# Side-chain swaps in a minibinder for a coiled-coil protein

Our target is a coiled coil domain-containing protein from Oceanospirillales.

Target sequence: MSTLQDEIKRLKDSLKQERDELRLQLNLAKAEVRDEWEDLEKDWDKFVGKLQQAGKEAGQTGKEVSETAKKMGEELRSGYQRIKDRLK

Starting binder sequence: QLEEIKKKLSPKQRKAVEEAFEELEKNPDAPDNLAFYLWVVLMDEAEKQGGEEEMKKMRKIADELRKILEEEAAAQ

Folding the sequences together gives this model.
Amino acid sequence: MSTLQDEIKRLKDSLKQERDELRLQLNLAKAEVRDEWEDLEKDWDKFVGKLQQAGKEAGQTGKEVSETAKKMGEELRSGYQRIKDRLK
Amino acid sequence: QLEEIKKKLSPKQRKAVEEAFEELEKNPDAPDNLAFYLWVVLMDEAEKQGGEEEMKKMRKIADELRKILEEEAAAQ
């Protein structure tokens, strides 16, 4: 479990940095990109909430919630990549 | 020691610390999970309201809380 937790910590840190960089760029972006960004912000909140749940769950349930949280983070990464591609 | 750390935290963060230590009493084998939970909660608030300095402060506090959780689990 500690290896998965380390992976998730690194993923969250990487996503936070990417999110902050994109937020600064979006101040100049078109409204339709901002609509997609708003959906990703909701997904970020869900991701953080799932991480909190993963830390409070024990045993096999905690492992399953952690794997779900990791998948949510990977989907966020894909979403941020789509934003980057649209801002070019 | 613990009470002094709690004074440095927001009400939401203090609640999370209290929940972690209550859960440790029920599940003394779960200090790693509880430390992970606190890291997430402390960092989330620091990231929303603070800057790089607040995040560094909260990482140190999370590390201190992890050590306290591990010491209390070992003492039981």

Every structure and binding effect we discuss is predicted, and none is measured.

## 1. Candidate p.Glu47Met

We begin in binder helix 3 with p.Glu47Met, replacing a glutamate that rests against target Lys16. The swap is computed to be strongly unfavorable, and no reliable bound arrangement emerges. Methionine has similar reach but no charge, so this lysine-bearing surface probably prefers an acid.

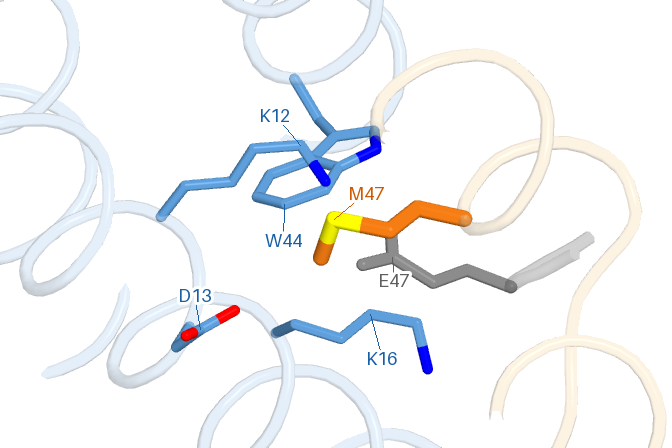
Here p.Glu47Met is overlaid on the earlier pose near target Lys12, Asp13, Lys16 and Trp44 (old side chain gray, new orange, target blue). Each close-up shows one of several predicted models, with close polar atoms joined by dashes; a bond that most other predictions lack is treated as absent in the text.

## 2. Candidate p.Asp32Gly

Binder Asp32, also in helix 3, only grazes target Gln5. Removing its side chain is computed to be favorable, giving us a new baseline. Glycine keeps that faint contact, while binder Phe36 gains packing against target Leu51. Perhaps the smaller residue lets the helix settle more snugly.

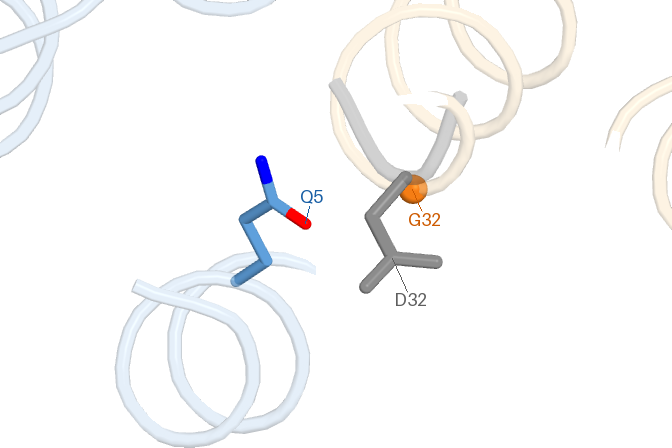
We see p.Asp32Gly beside target Gln5.

## 3. Candidate p.Tyr37Asn, p.Val40His, p.Asp44Leu

Along the same helix, binder Tyr37 covers target Gln52, Gly55 and Lys56, Val40 meets target Leu51 and Gln52, and Asp44 touches target Val48. Changing them together is computed to be strongly unfavorable. The binder's placement becomes uncertain, plausibly through lost aromatic and nonpolar packing, though we cannot blame any single swap.

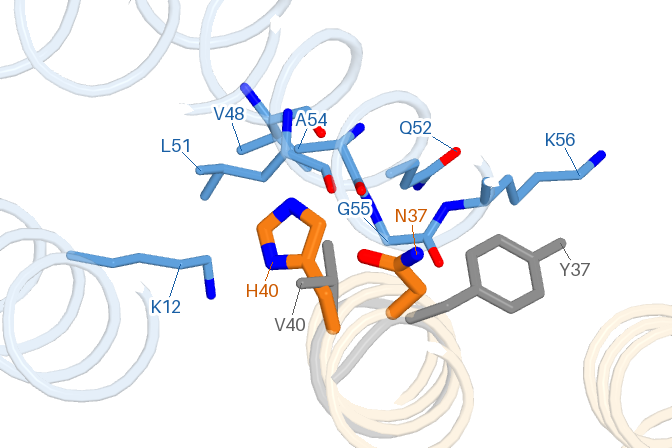
Overlaid on the earlier pose, p.Val40His and p.Tyr37Asn appear near target Leu51, Gln52 and Lys56.

## 4. Candidate p.Pro31Leu, p.Tyr37Gly, p.Val41Ala

In helix 3, binder Pro31 has no lasting target contact, Tyr37 lies across target Gln52, Gly55 and Lys56, and Val41 touches that same glutamine. This combination is computed to be very unfavorable, with no dependable complex. Glycine removes the ring and may loosen the helix, but the accompanying swaps could also contribute.

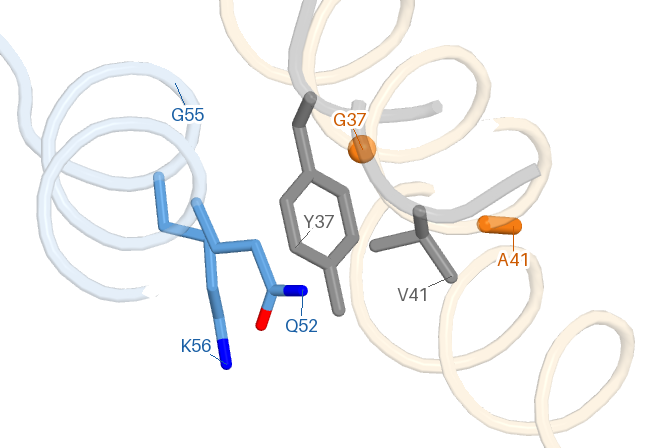
The overlay on the earlier pose shows p.Tyr37Gly and p.Val41Ala with target Gln52, Gly55 and Lys56.

## 5. Candidate p.Phe36Ile

Now consider binder Phe36, whose ring nestles among target Gln5, Ile8, Lys9 and Leu51. Isoleucine here is computed to be strongly unfavorable, and the docking becomes unreliable. Being hydrophobic is apparently not enough: a shorter, branched side chain may fail to cover the same surface.

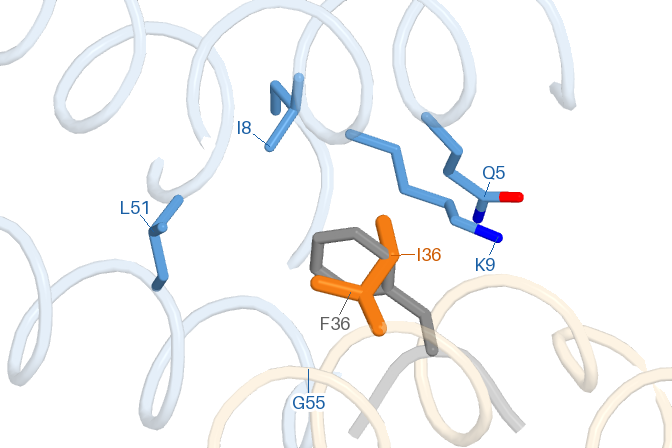
Target Gln5, Ile8, Lys9 and Leu51 accompany p.Phe36Ile.

## 6. Candidate p.Phe36His

What about histidine in place of that phenylalanine, against target Gln5, Ile8, Lys9 and Leu51? It is computed to be highly unfavorable, with no convincing bound structure. Histidine keeps a flat ring, but one probably too small and polar for these neighbors.

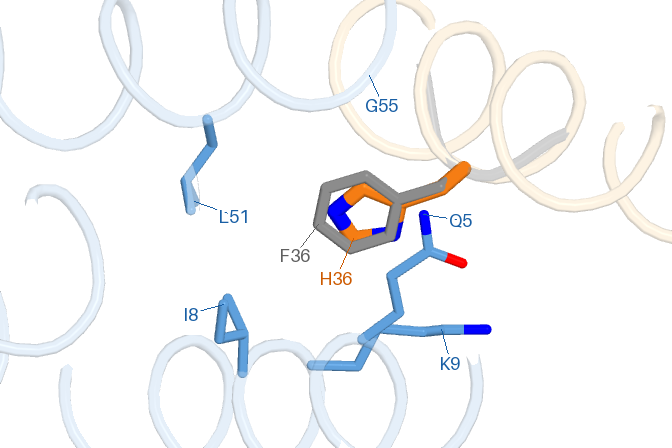
On the earlier pose, p.Phe36His is superimposed near target Gln5, Ile8, Lys9 and Leu51.

## 7. Candidate p.Glu19Asp

Over in helix 2, binder Glu19 forms a salt bridge with target Lys56. Shortening it to aspartate is computed to be unfavorable, so glutamate stays. Asp19 has no steady contact, suggesting that the same charge, one methylene shorter, cannot reach the lysine.

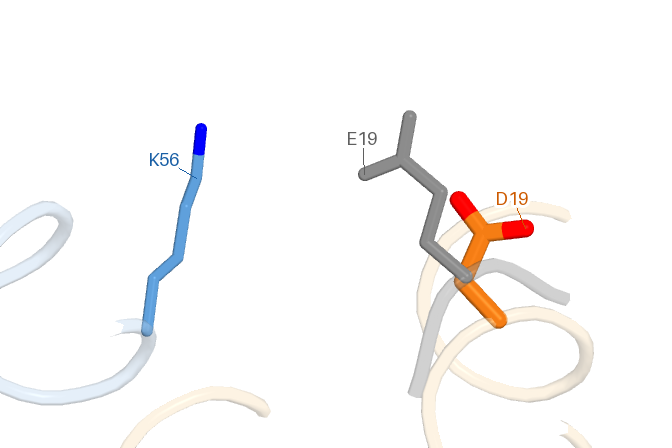
We see p.Glu19Asp with target Lys56.

## 8. Candidate p.Glu52Arg

Binder Glu52, in helix 4, pairs with target Lys16 but also sits near the like-charged target Asp20. Reversing its charge is computed to be strongly unfavorable. We get no trustworthy complex to inspect, but repulsion from the lysine may outweigh any attraction to the aspartate.

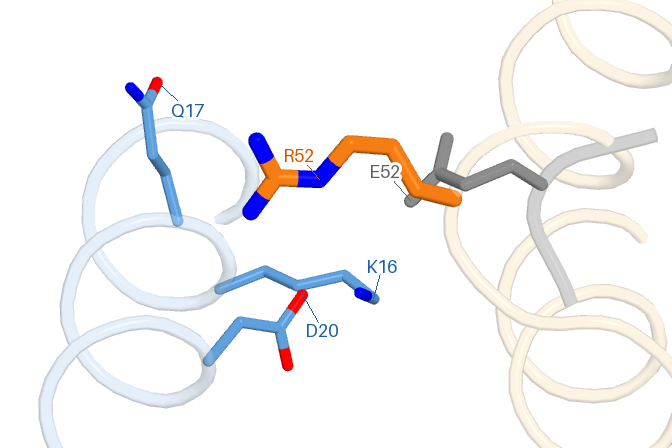
Target Lys16, Gln17 and Asp20 accompany p.Glu52Arg.

## 9. Candidate p.Gly32Tyr, p.Phe36Gln, p.Val40Ala, p.Met55Trp

Binder Gly32 brushes target Gln5, and Phe36 contacts target Gln5, Ile8, Lys9 and Leu51. Binder Val40 meets target Leu51 and Gln52, while Met55 leans on target Lys16. Together, the swaps are computed to be very unfavorable, leaving the binding geometry unresolved. Losing the phenyl ring is a reasonable suspect, although this candidate does not isolate it.

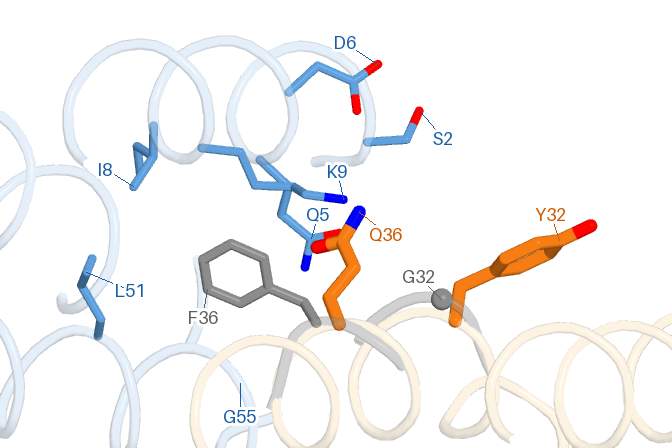
Overlaid on the earlier pose, p.Phe36Gln and p.Gly32Tyr appear near target Gln5, Ile8, Lys9 and Leu51.

## 10. Candidate p.Met55Glu

Next, glutamate replaces binder Met55, the helix 4 residue lying against target Lys16. The swap is computed to be favorable and joins the baseline. Glu55 forms a salt bridge with that lysine, probably a better use of a charged neighbor than packing alone. Meanwhile, binder Glu47 trades its bridge to target Arg19 for one to Lys12 and no longer sits close to target Asp20.

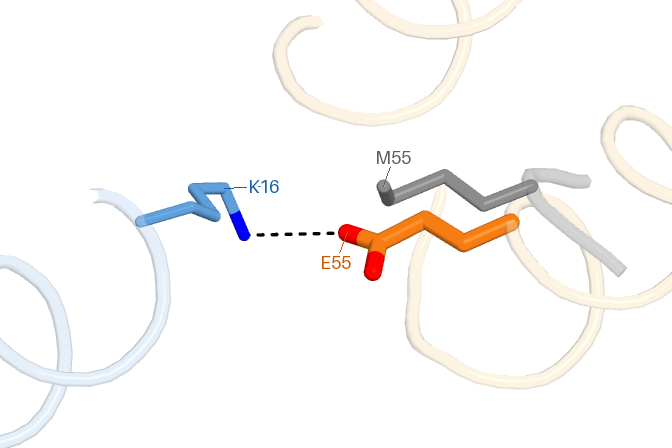
We see p.Met55Glu beside target Lys16.

## 11. Candidate p.Asn33Leu

Back in helix 3, binder Asn33 hydrogen-bonds to target Gln5. Leucine at this position is computed to be strongly unfavorable, and the binder cannot be placed with confidence. The two side chains are similar in size, so the likely cost is the amide's hydrogen bonding.

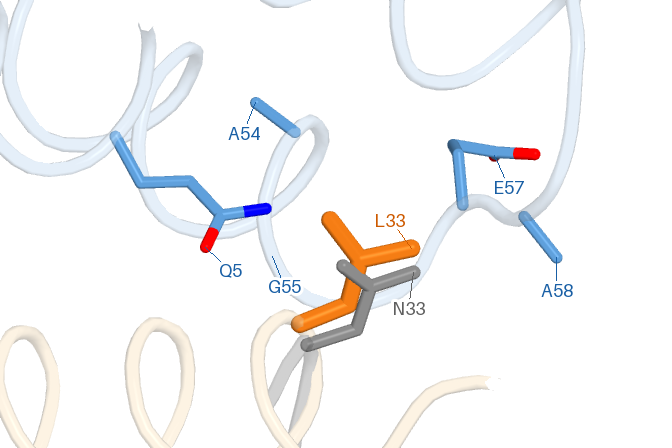
Target Gln5, Gly55, Glu57 and Ala58 accompany p.Asn33Leu.

## 12. Candidate p.Arg59Lys

From helix 4, binder Arg59 makes a salt bridge to target Asp13. Lysine is computed to be roughly neutral here, and the baseline keeps arginine. Lys59 holds no steady contact, which suggests that this bridge contributes little.

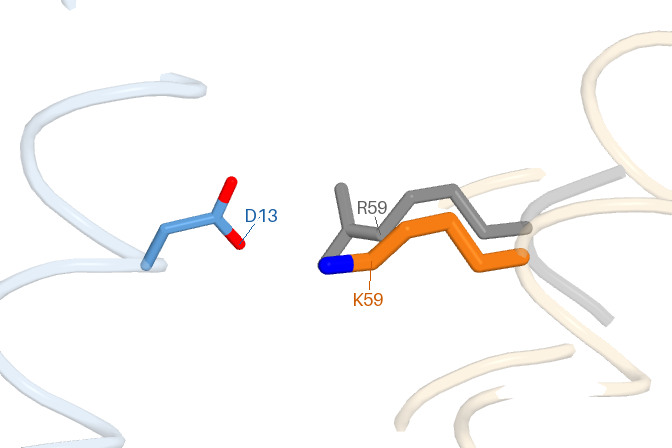
We see p.Arg59Lys with target Asp13.

## 13. Candidate p.Phe36Met

In the current baseline, binder Phe36 touches target Met1, Gln5, Ile8, Lys9 and Gly55. Methionine is computed to be unfavorable and is not kept. It retains packing against only Gln5 and Ile8. Its flexible, nonpolar chain may partly imitate the ring, which would explain a milder penalty than with isoleucine or histidine.

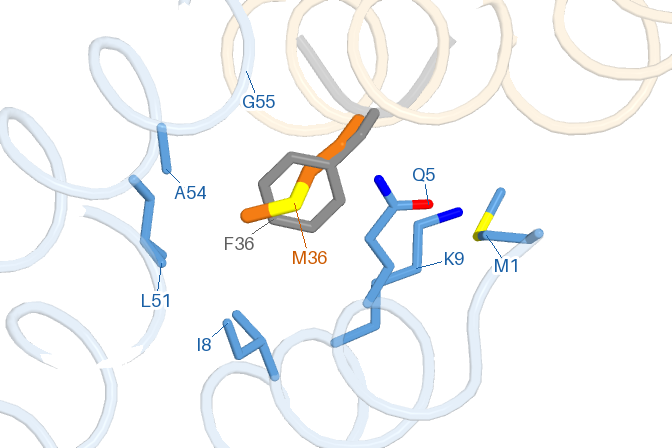
Target Met1, Gln5, Ile8, Lys9 and Gly55 accompany p.Phe36Met.

## 14. Candidate p.Asn33His, p.Val41Tyr, p.Glu55Val

Here binder Asn33 hydrogen-bonds to target Gln5, Val41 rests on target Gln52, and Glu55 pairs with target Lys16. The set is computed to be highly unfavorable, yielding no credible complex. Disturbing the hydrogen bond while removing the charge pair could explain this, but we cannot separate the effects.

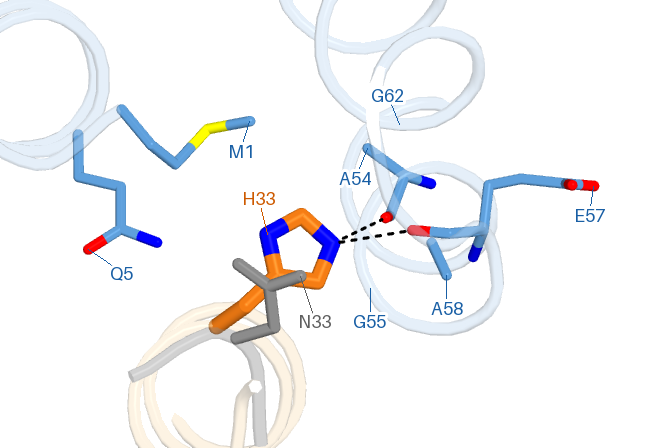
We see p.Asn33His near target Gln5, Gly55, Glu57 and Ala58.

## 15. Candidate p.Lys15Glu, p.Ala20Val, p.Pro31Ala

Binder Lys15 and Ala20 sit in helix 2, and Pro31 in helix 3, all without persistent target contacts. Swapping them together is computed to be favorable, and all enter the baseline. The new residues also lack steady partners, so contacts do not explain the gain. An effect on the binder's own fold or charge is possible.

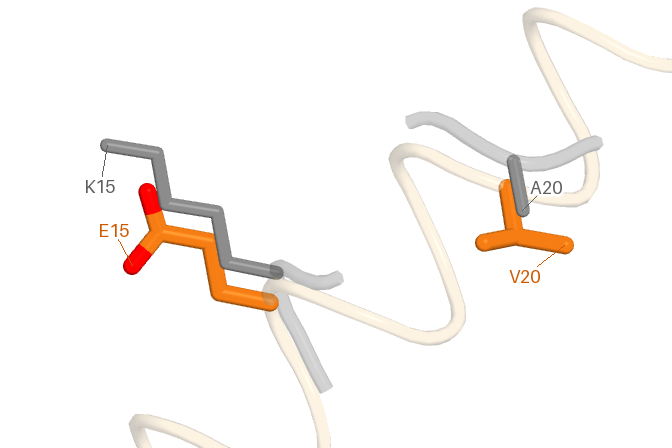
Here are p.Lys15Glu and p.Ala20Val, with no target residue near enough to draw.

## 16. Candidate p.Val41Tyr, p.Arg59Glu, p.Ala62Val, p.Arg66Glu

Binder Val41 lies against target Gln52 and Arg59 bridges to target Asp13, while Ala62 and Arg66, in binder helix 4, have no regular partners. This group is computed to be favorable and is carried forward.

Tyr41 only skims Gln52, and the other new residues make no lasting contact. Binder Glu47 gains a salt bridge to target Lys16, while binder Glu19 loses its bridge to target Lys56, so that pairing seems dispensable in this setting. A more negative helix 4 may suit the target's basic residues, but no swap earns individual credit.

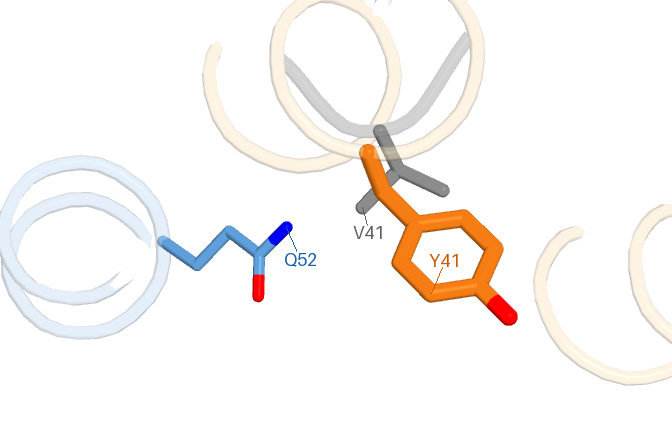
We see p.Val41Tyr beside target Gln52.

## 17. Candidate p.Asn33His, p.Asp44Pro, p.Glu55Lys

Binder Asn33 now hydrogen-bonds to target Gln5 and the backbone of target Glu57. Binder Asp44 touches target Val48, and Glu55 pairs with target Lys16, close to Asp20. The combination is computed to be strongly unfavorable, with no well-defined docking. Altered hydrogen bonding, a proline within the helix and a lysine facing another lysine could each contribute.

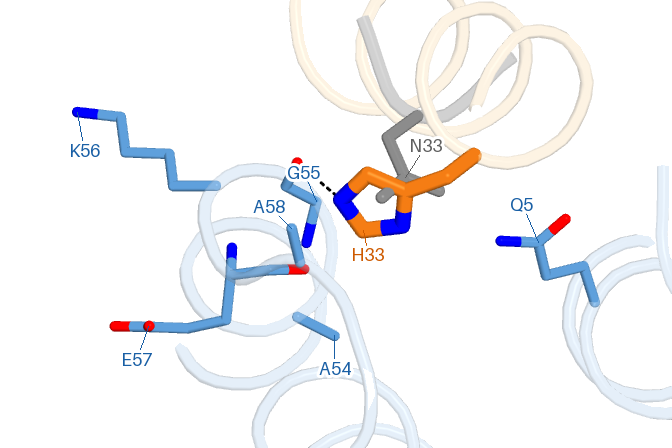
Target Gln5, Lys56, Glu57 and Ala58 accompany p.Asn33His.

## What this target asks of a binder

Our best design is candidate 16, computed to be far more favorable than the start. It carries p.Lys15Glu, p.Ala20Val, p.Pro31Ala, p.Asp32Gly, p.Val41Tyr, p.Met55Glu, p.Arg59Glu, p.Ala62Val and p.Arg66Glu.

Final binder sequence: QLEEIKKKLSPKQREAVEEVFEELEKNPDAAGNLAFYLWVYLMDEAEKQGGEEEEKKMEKIVDELEKILEEEAAAQ

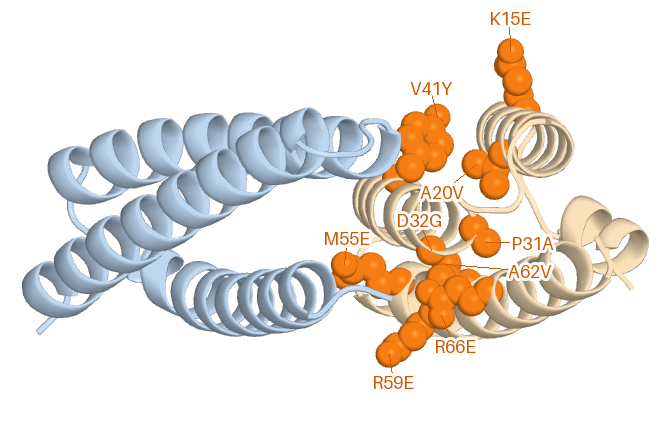
The whole final complex shows the target in pale blue and the binder in pale orange, with side chains changed from the start as orange spheres.

The predictions favor an interface built around binder helix 3. Position 36 suits a large, nonpolar ring against target Gln5, Ile8 and Leu51. Position 33 suits an amide that hydrogen-bonds to target Gln5 and the Glu57 backbone, with glycine preferred over aspartate at binder position 32. Binder Tyr37, Trp39, Val40 and Asp44 complete the packing face, although Trp39 is never varied and the others change only in groups.

The predictions also favor glutamates facing the target's basic patch: binder Glu47 pairs with target Lys16, Arg19 and Arg23, and binder Glu55 shares that lysine, despite target Asp20 nearby. The bridge from binder position 59 appears optional.

What they discourage is replacing the binder's Phe36 ring or Asn33 amide, shortening Glu19, taking the charge from Glu47, or putting a positive side chain opposite target Lys16.